Interviewer: The target is the helix-hairpin-helix DNA-binding motif class 1 domain-containing protein from Halothiobacillus: MNMWIKSLVLIFALGAGSMAYAMDKVNLNTATVTQLESVKGIGPKLAGAIVAYRQAHHGFKSLDELKSVKGIGDKKYVKIKNAFSLGAMKSTKP

The starting antibody Fv is: VH: EVQLVQSGAEVKKPGESLKISCKGSGYTSTNYFIGWVRQMPGKGLEWMGMIHLRYGYTRYSPSFQGQVTISADKSITTAYLQWSSLKASDTAMYYCARQPGSIHAGGLDPWGQGTLVTVSS VL: DIVMTQTPLSSPVTLGQPASISCRSSQSLVHGNGINYLSWLQQRPGQPPRLLIYKASDRASGVPDRFSGSGAGTDFTLKISRVEAEDVGVYYCMQSLQSPYTFGGGTKVEIK

Co-folded model of the target and the binder:
Amino acid sequence: MNMWIKSLVLIFALGAGSMAYAMDKVNLNTATVTQLESVKGIGPKLAGAIVAYRQAHHGFKSLDELKSVKGIGDKKYVKIKNAFSLGAMKSTKP
Amino acid sequence: EVQLVQSGAEVKKPGESLKISCKGSGYTSTNYFIGWVRQMPGKGLEWMGMIHLRYGYTRYSPSFQGQVTISADKSITTAYLQWSSLKASDTAMYYCARQPGSIHAGGLDPWGQGTLVTVSS
Amino acid sequence: DIVMTQTPLSSPVTLGQPASISCRSSQSLVHGNGINYLSWLQQRPGQPPRLLIYKASDRASGVPDRFSGSGAGTDFTLKISRVEAEDVGVYYCMQSLQSPYTFGGGTKVEIK
């Protein structure tokens, strides 16, 4: 049992992957397509749209901005918004 | 070194359909947008919209929403611009350009060579 | 939509003299990450546009250092320190902060 290494998120004993899920909101600004798909109501097409929107707008500045993604209206937004957080945006200068 | 190669010039009549292409070459992922830009004769640049090659996500300028269709085939790294019924006012040079996310902060680089579309009766 | 306004519309310049082009946006182009999403493009006669400057002040690869960009927020400037014959063309500012992306109306630089 080496749950220690996998759960720096951070938990001594990862009793199955469920500990990671219990601690996590999905970071809207860093999540992969796979991580976005873990959210109920978000399939492959919508996860790709979220990532593409994020690229075009240099991140999300609020959770409300999800409604600007094609396929996310008011009804879907209310259902999914609590699964997400915004992280700090990285200031990166090439 | 990514290059964008556009399909050749077109001479069309009003009412005809048209689909022009923009193919990425060199190595590359498909994790970028291709944007389409119109330049009417003697005029400036107008952003028409874009498509994400990997995810197929499209955005249109409000001025072009419903006037054209932007699509892609990621298997051949190609984006398309399409009219169902051309008008004489569609006569213009059409450019594609890559819109990379982070490297050039959404700057347009590289550009295709342009496709001249002439629509006349 | 973010409106981009360029001045002057035309800039006739004596060879070897400086040129300065202004771009003003209808709203701030600075993102929360501190970056201004403003680019400058050059279009030489008969050629496609070419990226000169991105992030308001960073030169694209292969762009000579006589081209410089400055400004932040809503006010941006492109300068050509000594205009050469090859600099003739039309220059556009463009914002890429949010879609729809928008261009300025262009500034024609020409030799007088």

Designer: All structures and outcomes here are computed predictions, with no experimental check.

Interviewer: Judge H:F33R/L:S96N, with H: and L: marking the sequentially numbered heavy and light chains, and target residues unprefixed. Does binding drop?

Designer: Yes, predicted binding drops sharply. H:Phe33 rests against Ala52 and Ala56, and the L:Ser96 backbone hydrogen-bonds to His58, but the mutant has no reliable pose. Charged arginine probably suits those helical alanines poorly, though neither mutation is isolated.

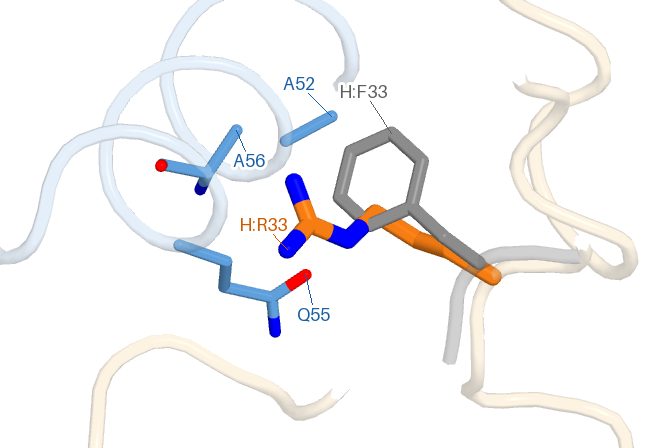
H:F33R overlaid on the baseline pose near Ala52, Gln55 and Ala56, with the old side chain gray, the new orange and the target blue. Only one of the repeated predictions is pictured each time, with dashes for its possible hydrogen bonds; some don't hold up in repeat predictions, and the text doesn't count them.

Interviewer: Is H:Y55F/L:Y101D likely to strengthen binding?

Designer: No, it probably weakens it. H:Tyr55 lies against Val33, Gly48 and Val51, while L:Tyr101 hydrogen-bonds to the Ala56 backbone. The mutant's placement is uncertain. Phenylalanine keeps the ring, so the short, charged aspartate seems the likelier cause.

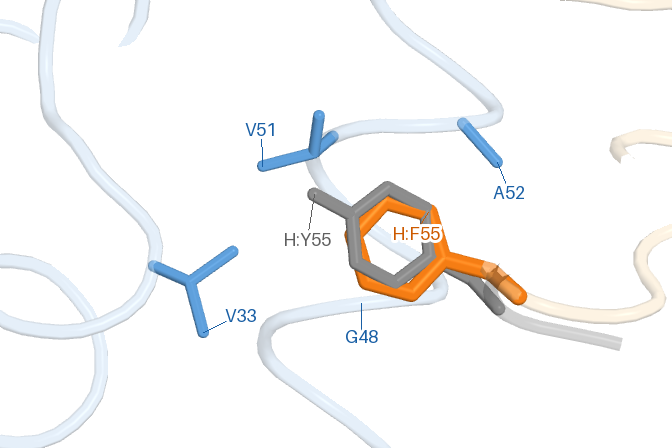
H:Y55F beside Val33, Gly48, Val51 and Ala52.

Interviewer: Say what H:I103Y/L:Y37A does to the interaction.

Designer: It greatly loosens the modelled interaction, leaving no dependable pose. H:Ile103 has no steady contact in the baseline, whereas L:Tyr37 leans on His58. Alanine removes that aromatic surface, though the added bulk at H:103 may also matter.

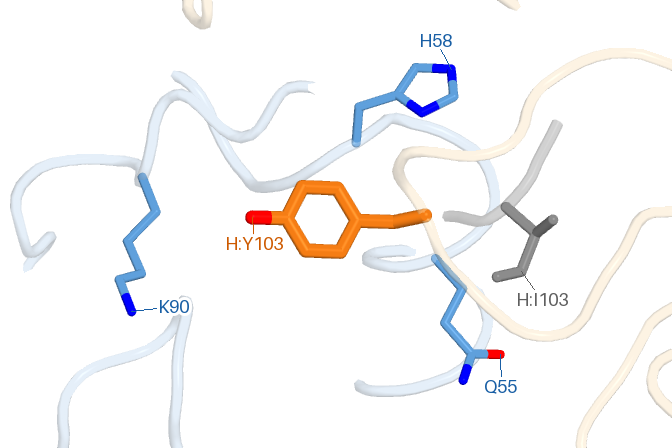
H:I103Y overlaid on the baseline pose near Gln55, His58 and Lys90.

Interviewer: Is binding lower or higher after L:Y37E alone?

Designer: Much lower, in the prediction, and the complex cannot be placed with confidence. This mutation is enough by itself, suggesting that His58 needs a ring to rest against and a flexible acid cannot substitute.

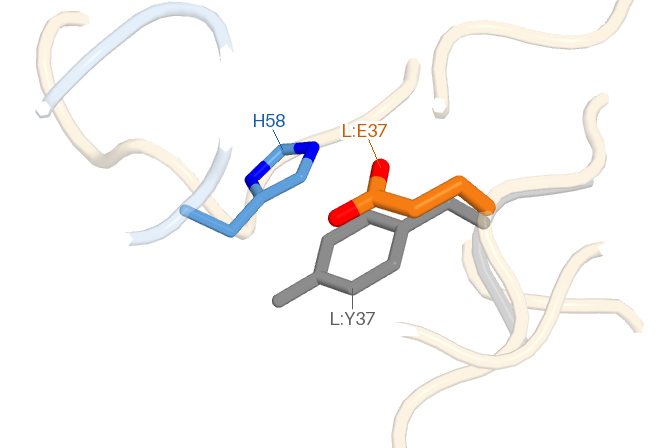
L:Y37E overlaid on the baseline pose beside His58.

Interviewer: Quick question: does H:Y55F/L:S99I make it bind better?

Designer: No, predicted binding stays about the same, so the baseline stands. H:Phe55 still meets Val33, Gly48 and Val51. L:Ile99 loses serine's backbone hydrogen bond to His57, only grazing it and Ala56, and the pose shifts. The H:Tyr55 hydroxyl looks dispensable, which points to L:Y101D for the earlier loss.

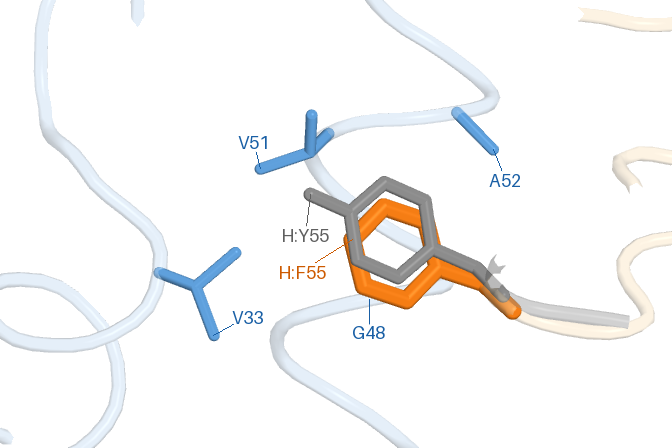
H:Y55F with Val33, Gly48, Val51 and Ala52.

Interviewer: Judge H:I103R/L:Y37R: does binding drop?

Designer: Yes, it is predicted to fall steeply, and no trustworthy pose emerges. H:Ile103 has no stable contact to lose, so removing the ring beside His58 could explain it, although the added positive charge may contribute.

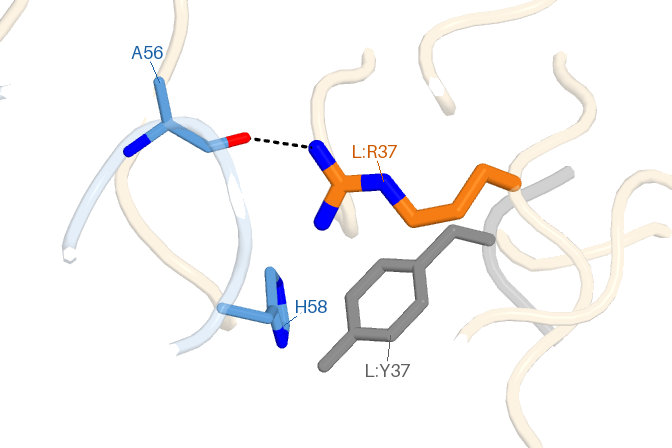
L:Y37R near Ala56 and His58.

Interviewer: Is L:Y37V/L:K55N likely to strengthen binding?

Designer: No, expect it to be far weaker, with the docking unresolved. L:Lys55 makes no lasting contact in the baseline. Valine is hydrophobic but probably too short to replace tyrosine against His58.

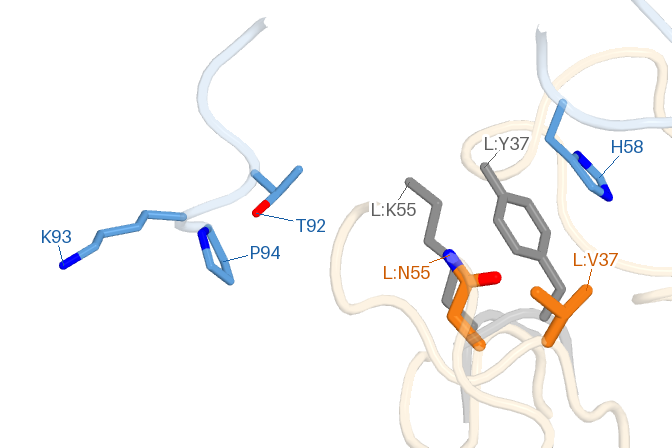
L:Y37V/L:K55N with His58, Thr92, Lys93 and Pro94.

Interviewer: Say what L:Y37R/L:S99I does to the interaction.

Designer: It loosens the predicted interaction severely, leaving no clear pose to read contacts from. L:S99I is tolerated alongside H:Y55F, so suspicion falls again on losing the tyrosine next to His58.

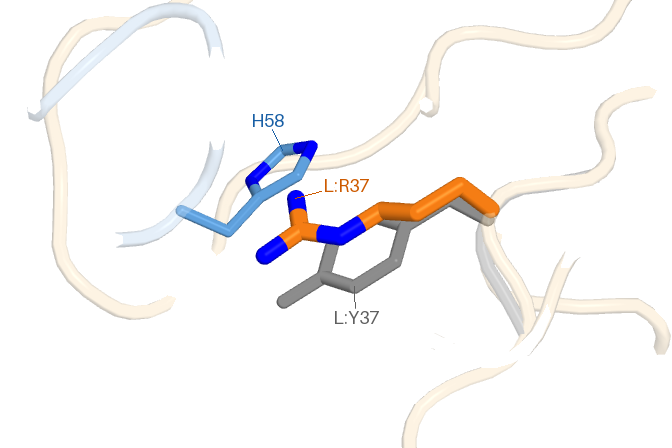
L:Y37R overlaid on the baseline pose beside His58.

Interviewer: Is binding lower or higher after H:Q99R/L:S99T?

Designer: Much higher, as computed, and this mutant becomes the baseline. H:Gln99 has no steady contact, but the longer arginine hydrogen-bonds to the Gln55 backbone. L:Thr99 keeps the backbone bond to His57 and adds hydrogen bonding and packing there, as suits a side chain with both hydroxyl and methyl groups. Elsewhere, H:Arg59 now bonds to the Ser68 backbone, and the H:Ile103 backbone to His58. Neither mutation can take sole credit.

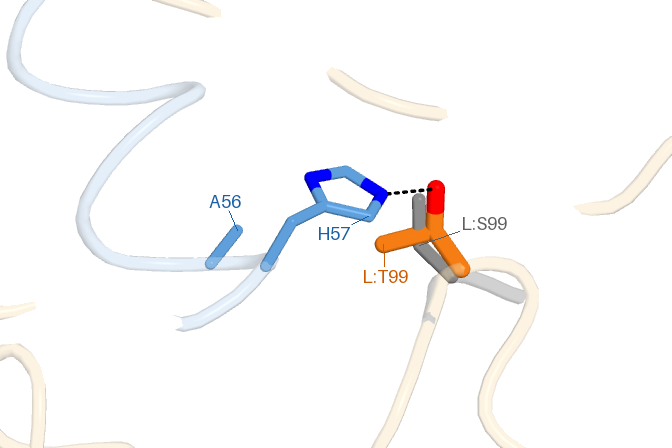
L:S99T beside Ala56 and His57.

Interviewer: Judge H:Y55K/L:Y37A on that baseline: does binding drop?

Designer: Yes, modelled binding drops heavily, and the placement becomes unreliable. Lysine puts a charge where a ring covers Val33, Gly48 and Val51, while alanine strips the support from His58. Either could hurt.

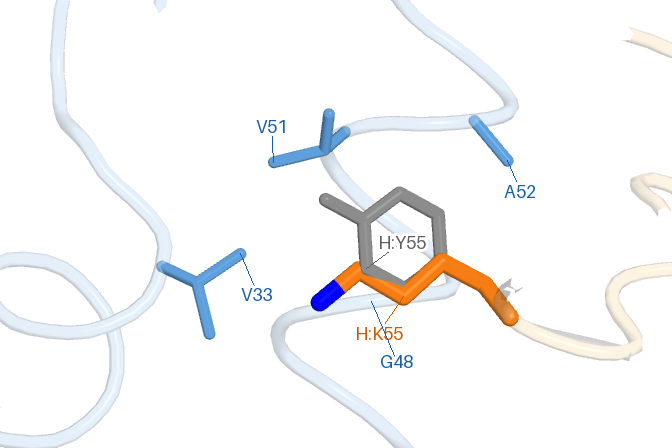
H:Y55K overlaid on the baseline pose near Val33, Gly48, Val51 and Ala52.

Interviewer: Is H:R99K likely to strengthen binding?

Designer: Yes, that is the prediction, and it is carried forward. Lysine keeps arginine's hydrogen bond to the Gln55 backbone, and L:His31 gains a bond to the His57 backbone. The slimmer cation may let neighboring loops settle more closely.

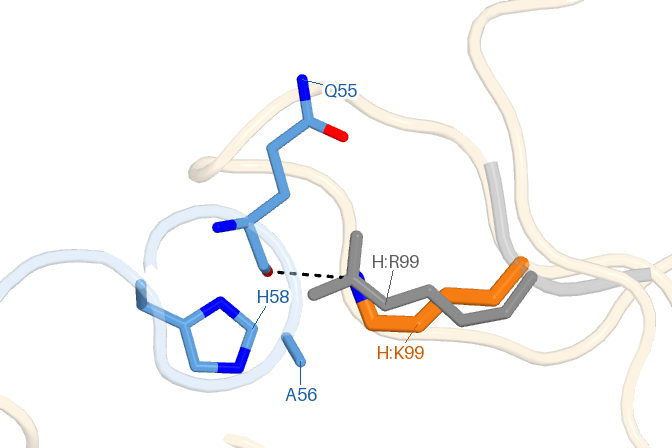
H:R99K near Gln55, Ala56 and His58.

Interviewer: Say what H:R59N/L:S96D does to the interaction.

Designer: It tightens the predicted interaction and becomes the baseline. H:Asn59 gives up arginine's contacts with Tyr53 and Ser68, while L:Asp96 keeps the backbone bond to His58. Hydrogen bonds appear from H:Thr58 to Lys70 and from the H:Ala105 backbone to His58, but H:Lys99 loses its bond to Gln55. These mixed changes don't clearly explain the gain or single out either mutation.

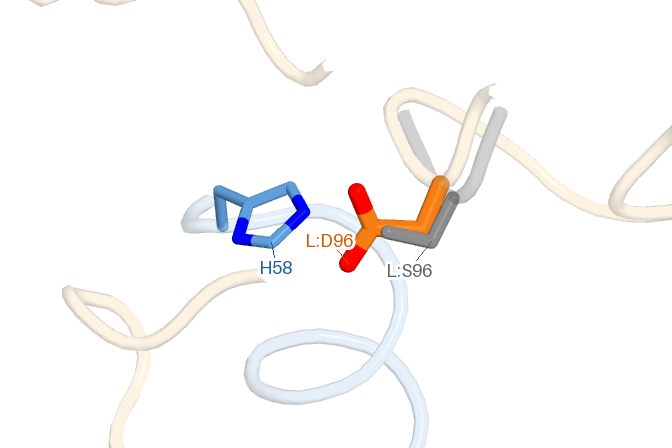
L:S96D beside His58.

Interviewer: Is binding lower or higher after H:H52Y/H:G101H?

Designer: Far lower, by prediction. H:Tyr52 keeps histidine's contacts with Ala52 and Gln55 and reaches Val51, but H:His101 only brushes Gln55, losing glycine's backbone hydrogen bond. The bonds from H:Asn31 to Gln55 and H:Thr58 to Lys70 also go, as does H:Tyr55's contact with Val51. Together, the larger side chains may crowd the area around Gln55.

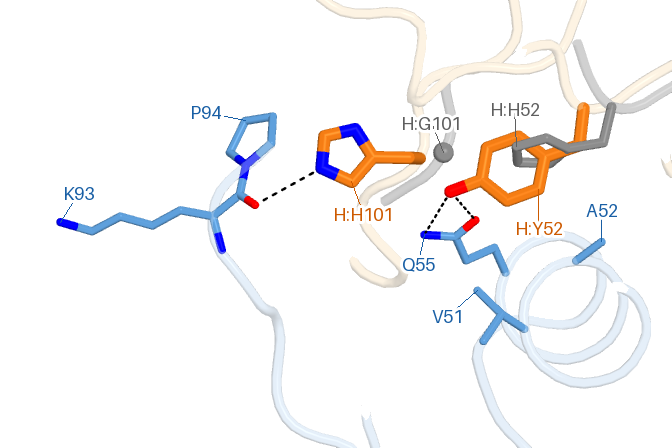
H:H52Y/H:G101H with Val51, Ala52, Gln55, Lys93 and Pro94.

Interviewer: Quick question: does L:I35V make it bind better?

Designer: No, computed binding is about the same, and the baseline stays. The shorter valine loses isoleucine's packing against Ser91, which suggests that contact contributes little.

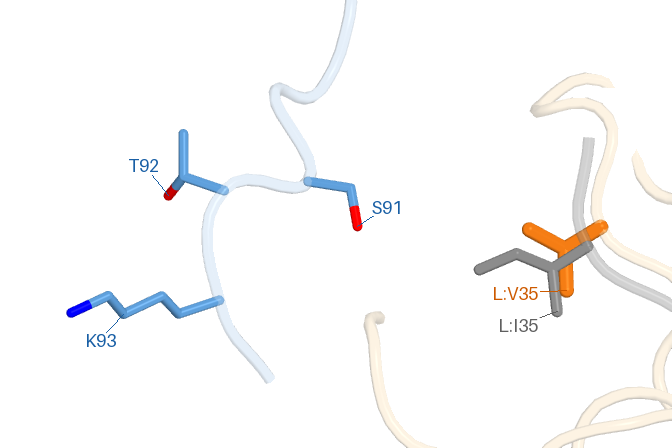
L:I35V near Ser91, Thr92 and Lys93.

Interviewer: Judge H:F33L/L:G34K: does binding drop?

Designer: No, it is predicted to hold steady, leaving the baseline unchanged. H:Phe33 covers Ala52, Gln55 and Ala56, but leucine keeps only Gln55. Neither residue at L:34 makes steady contact. H:Lys99 gains a hydrogen bond to His58, and H:Ile103 trades packing against Gln55 for Gly59, which may compensate.

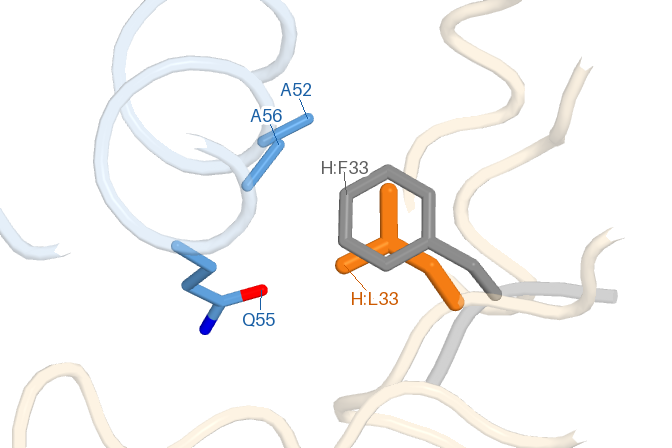
H:F33L beside Ala52, Gln55 and Ala56.

Interviewer: Is H:F33W/L:N33M likely to strengthen binding?

Designer: No, it is expected to weaken it. Tryptophan still covers Ala52 and Ala56 and now hydrogen-bonds to Gln55, while H:Tyr57 gains a bond to the Lys70 backbone. However, L:Met33 loses asparagine's backbone-to-backbone bond with Ser91. That loss or tryptophan's bulk may outweigh the gains.

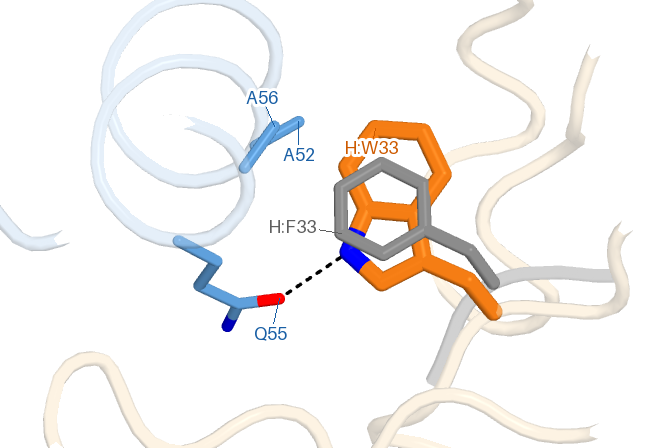
H:F33W beside Ala52, Gln55 and Ala56.

Interviewer: Say what L:G32S does to the interaction.

Designer: Nothing notable; the modelled interaction holds, and so does the baseline. Glycine skims Met89 and serine skims Lys61, so the position seems peripheral.

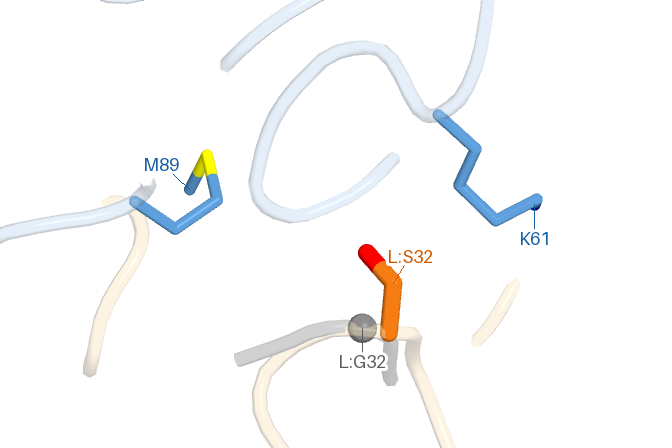
L:G32S near Lys61 and Met89.

Interviewer: Which design ranks best overall?

Designer: The one carrying H:R59N/H:Q99K/L:S96D/L:S99T. It has a confidently modelled interface and is predicted to bind far better than the start: VH: EVQLVQSGAEVKKPGESLKISCKGSGYTSTNYFIGWVRQMPGKGLEWMGMIHLRYGYTNYSPSFQGQVTISADKSITTAYLQWSSLKASDTAMYYCARKPGSIHAGGLDPWGQGTLVTVSS VL: DIVMTQTPLSSPVTLGQPASISCRSSQSLVHGNGINYLSWLQQRPGQPPRLLIYKASDRASGVPDRFSGSGAGTDFTLKISRVEAEDVGVYYCMQDLQTPYTFGGGTKVEIK

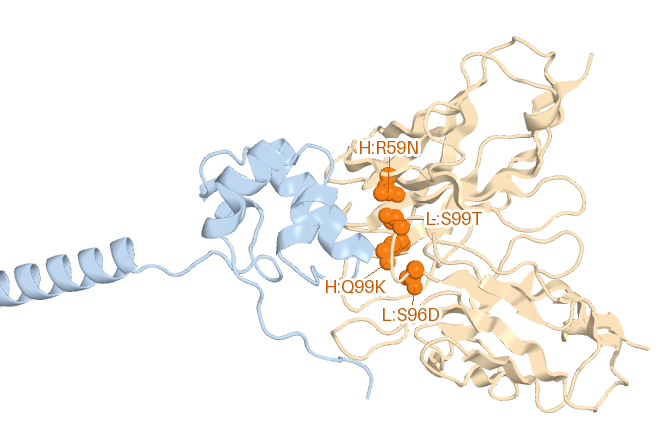
The final complex, with the target pale blue, the binder pale orange and side chains that differ from the start as orange spheres.

Interviewer: What does this target want from a binder?

Designer: The predictions favor hydrophobic cover along the helix from Gly48 to Ala56, supplied by H:Phe33, H:Tyr55 and H:Tyr57. Leucine at H:33 and phenylalanine at H:55 appear tolerable. Gln55 takes hydrogen bonds from H:Asn31, H:His52 and the backbone of the small H:Gly101.

Around the helix end, they favor L:Tyr37 against His58 and L:Tyr101 reaching the Ala56 backbone, with L:His31 bonding to the His57 and His58 backbones. Threonine at L:99, beside His57, comes out ahead together with a long cation at H:99, where lysine beats arginine. H:Asn59 and L:Asp96 are likewise favored as a pair.

Above all, the predictions argue against replacing L:Tyr37, since every mutant lacking that ring fares far worse. Less certainly, because the mutations come paired, they discourage charges at H:33, H:55 or L:101, enlarging H:52 and H:101 together, and combining tryptophan at H:33 with methionine at L:33.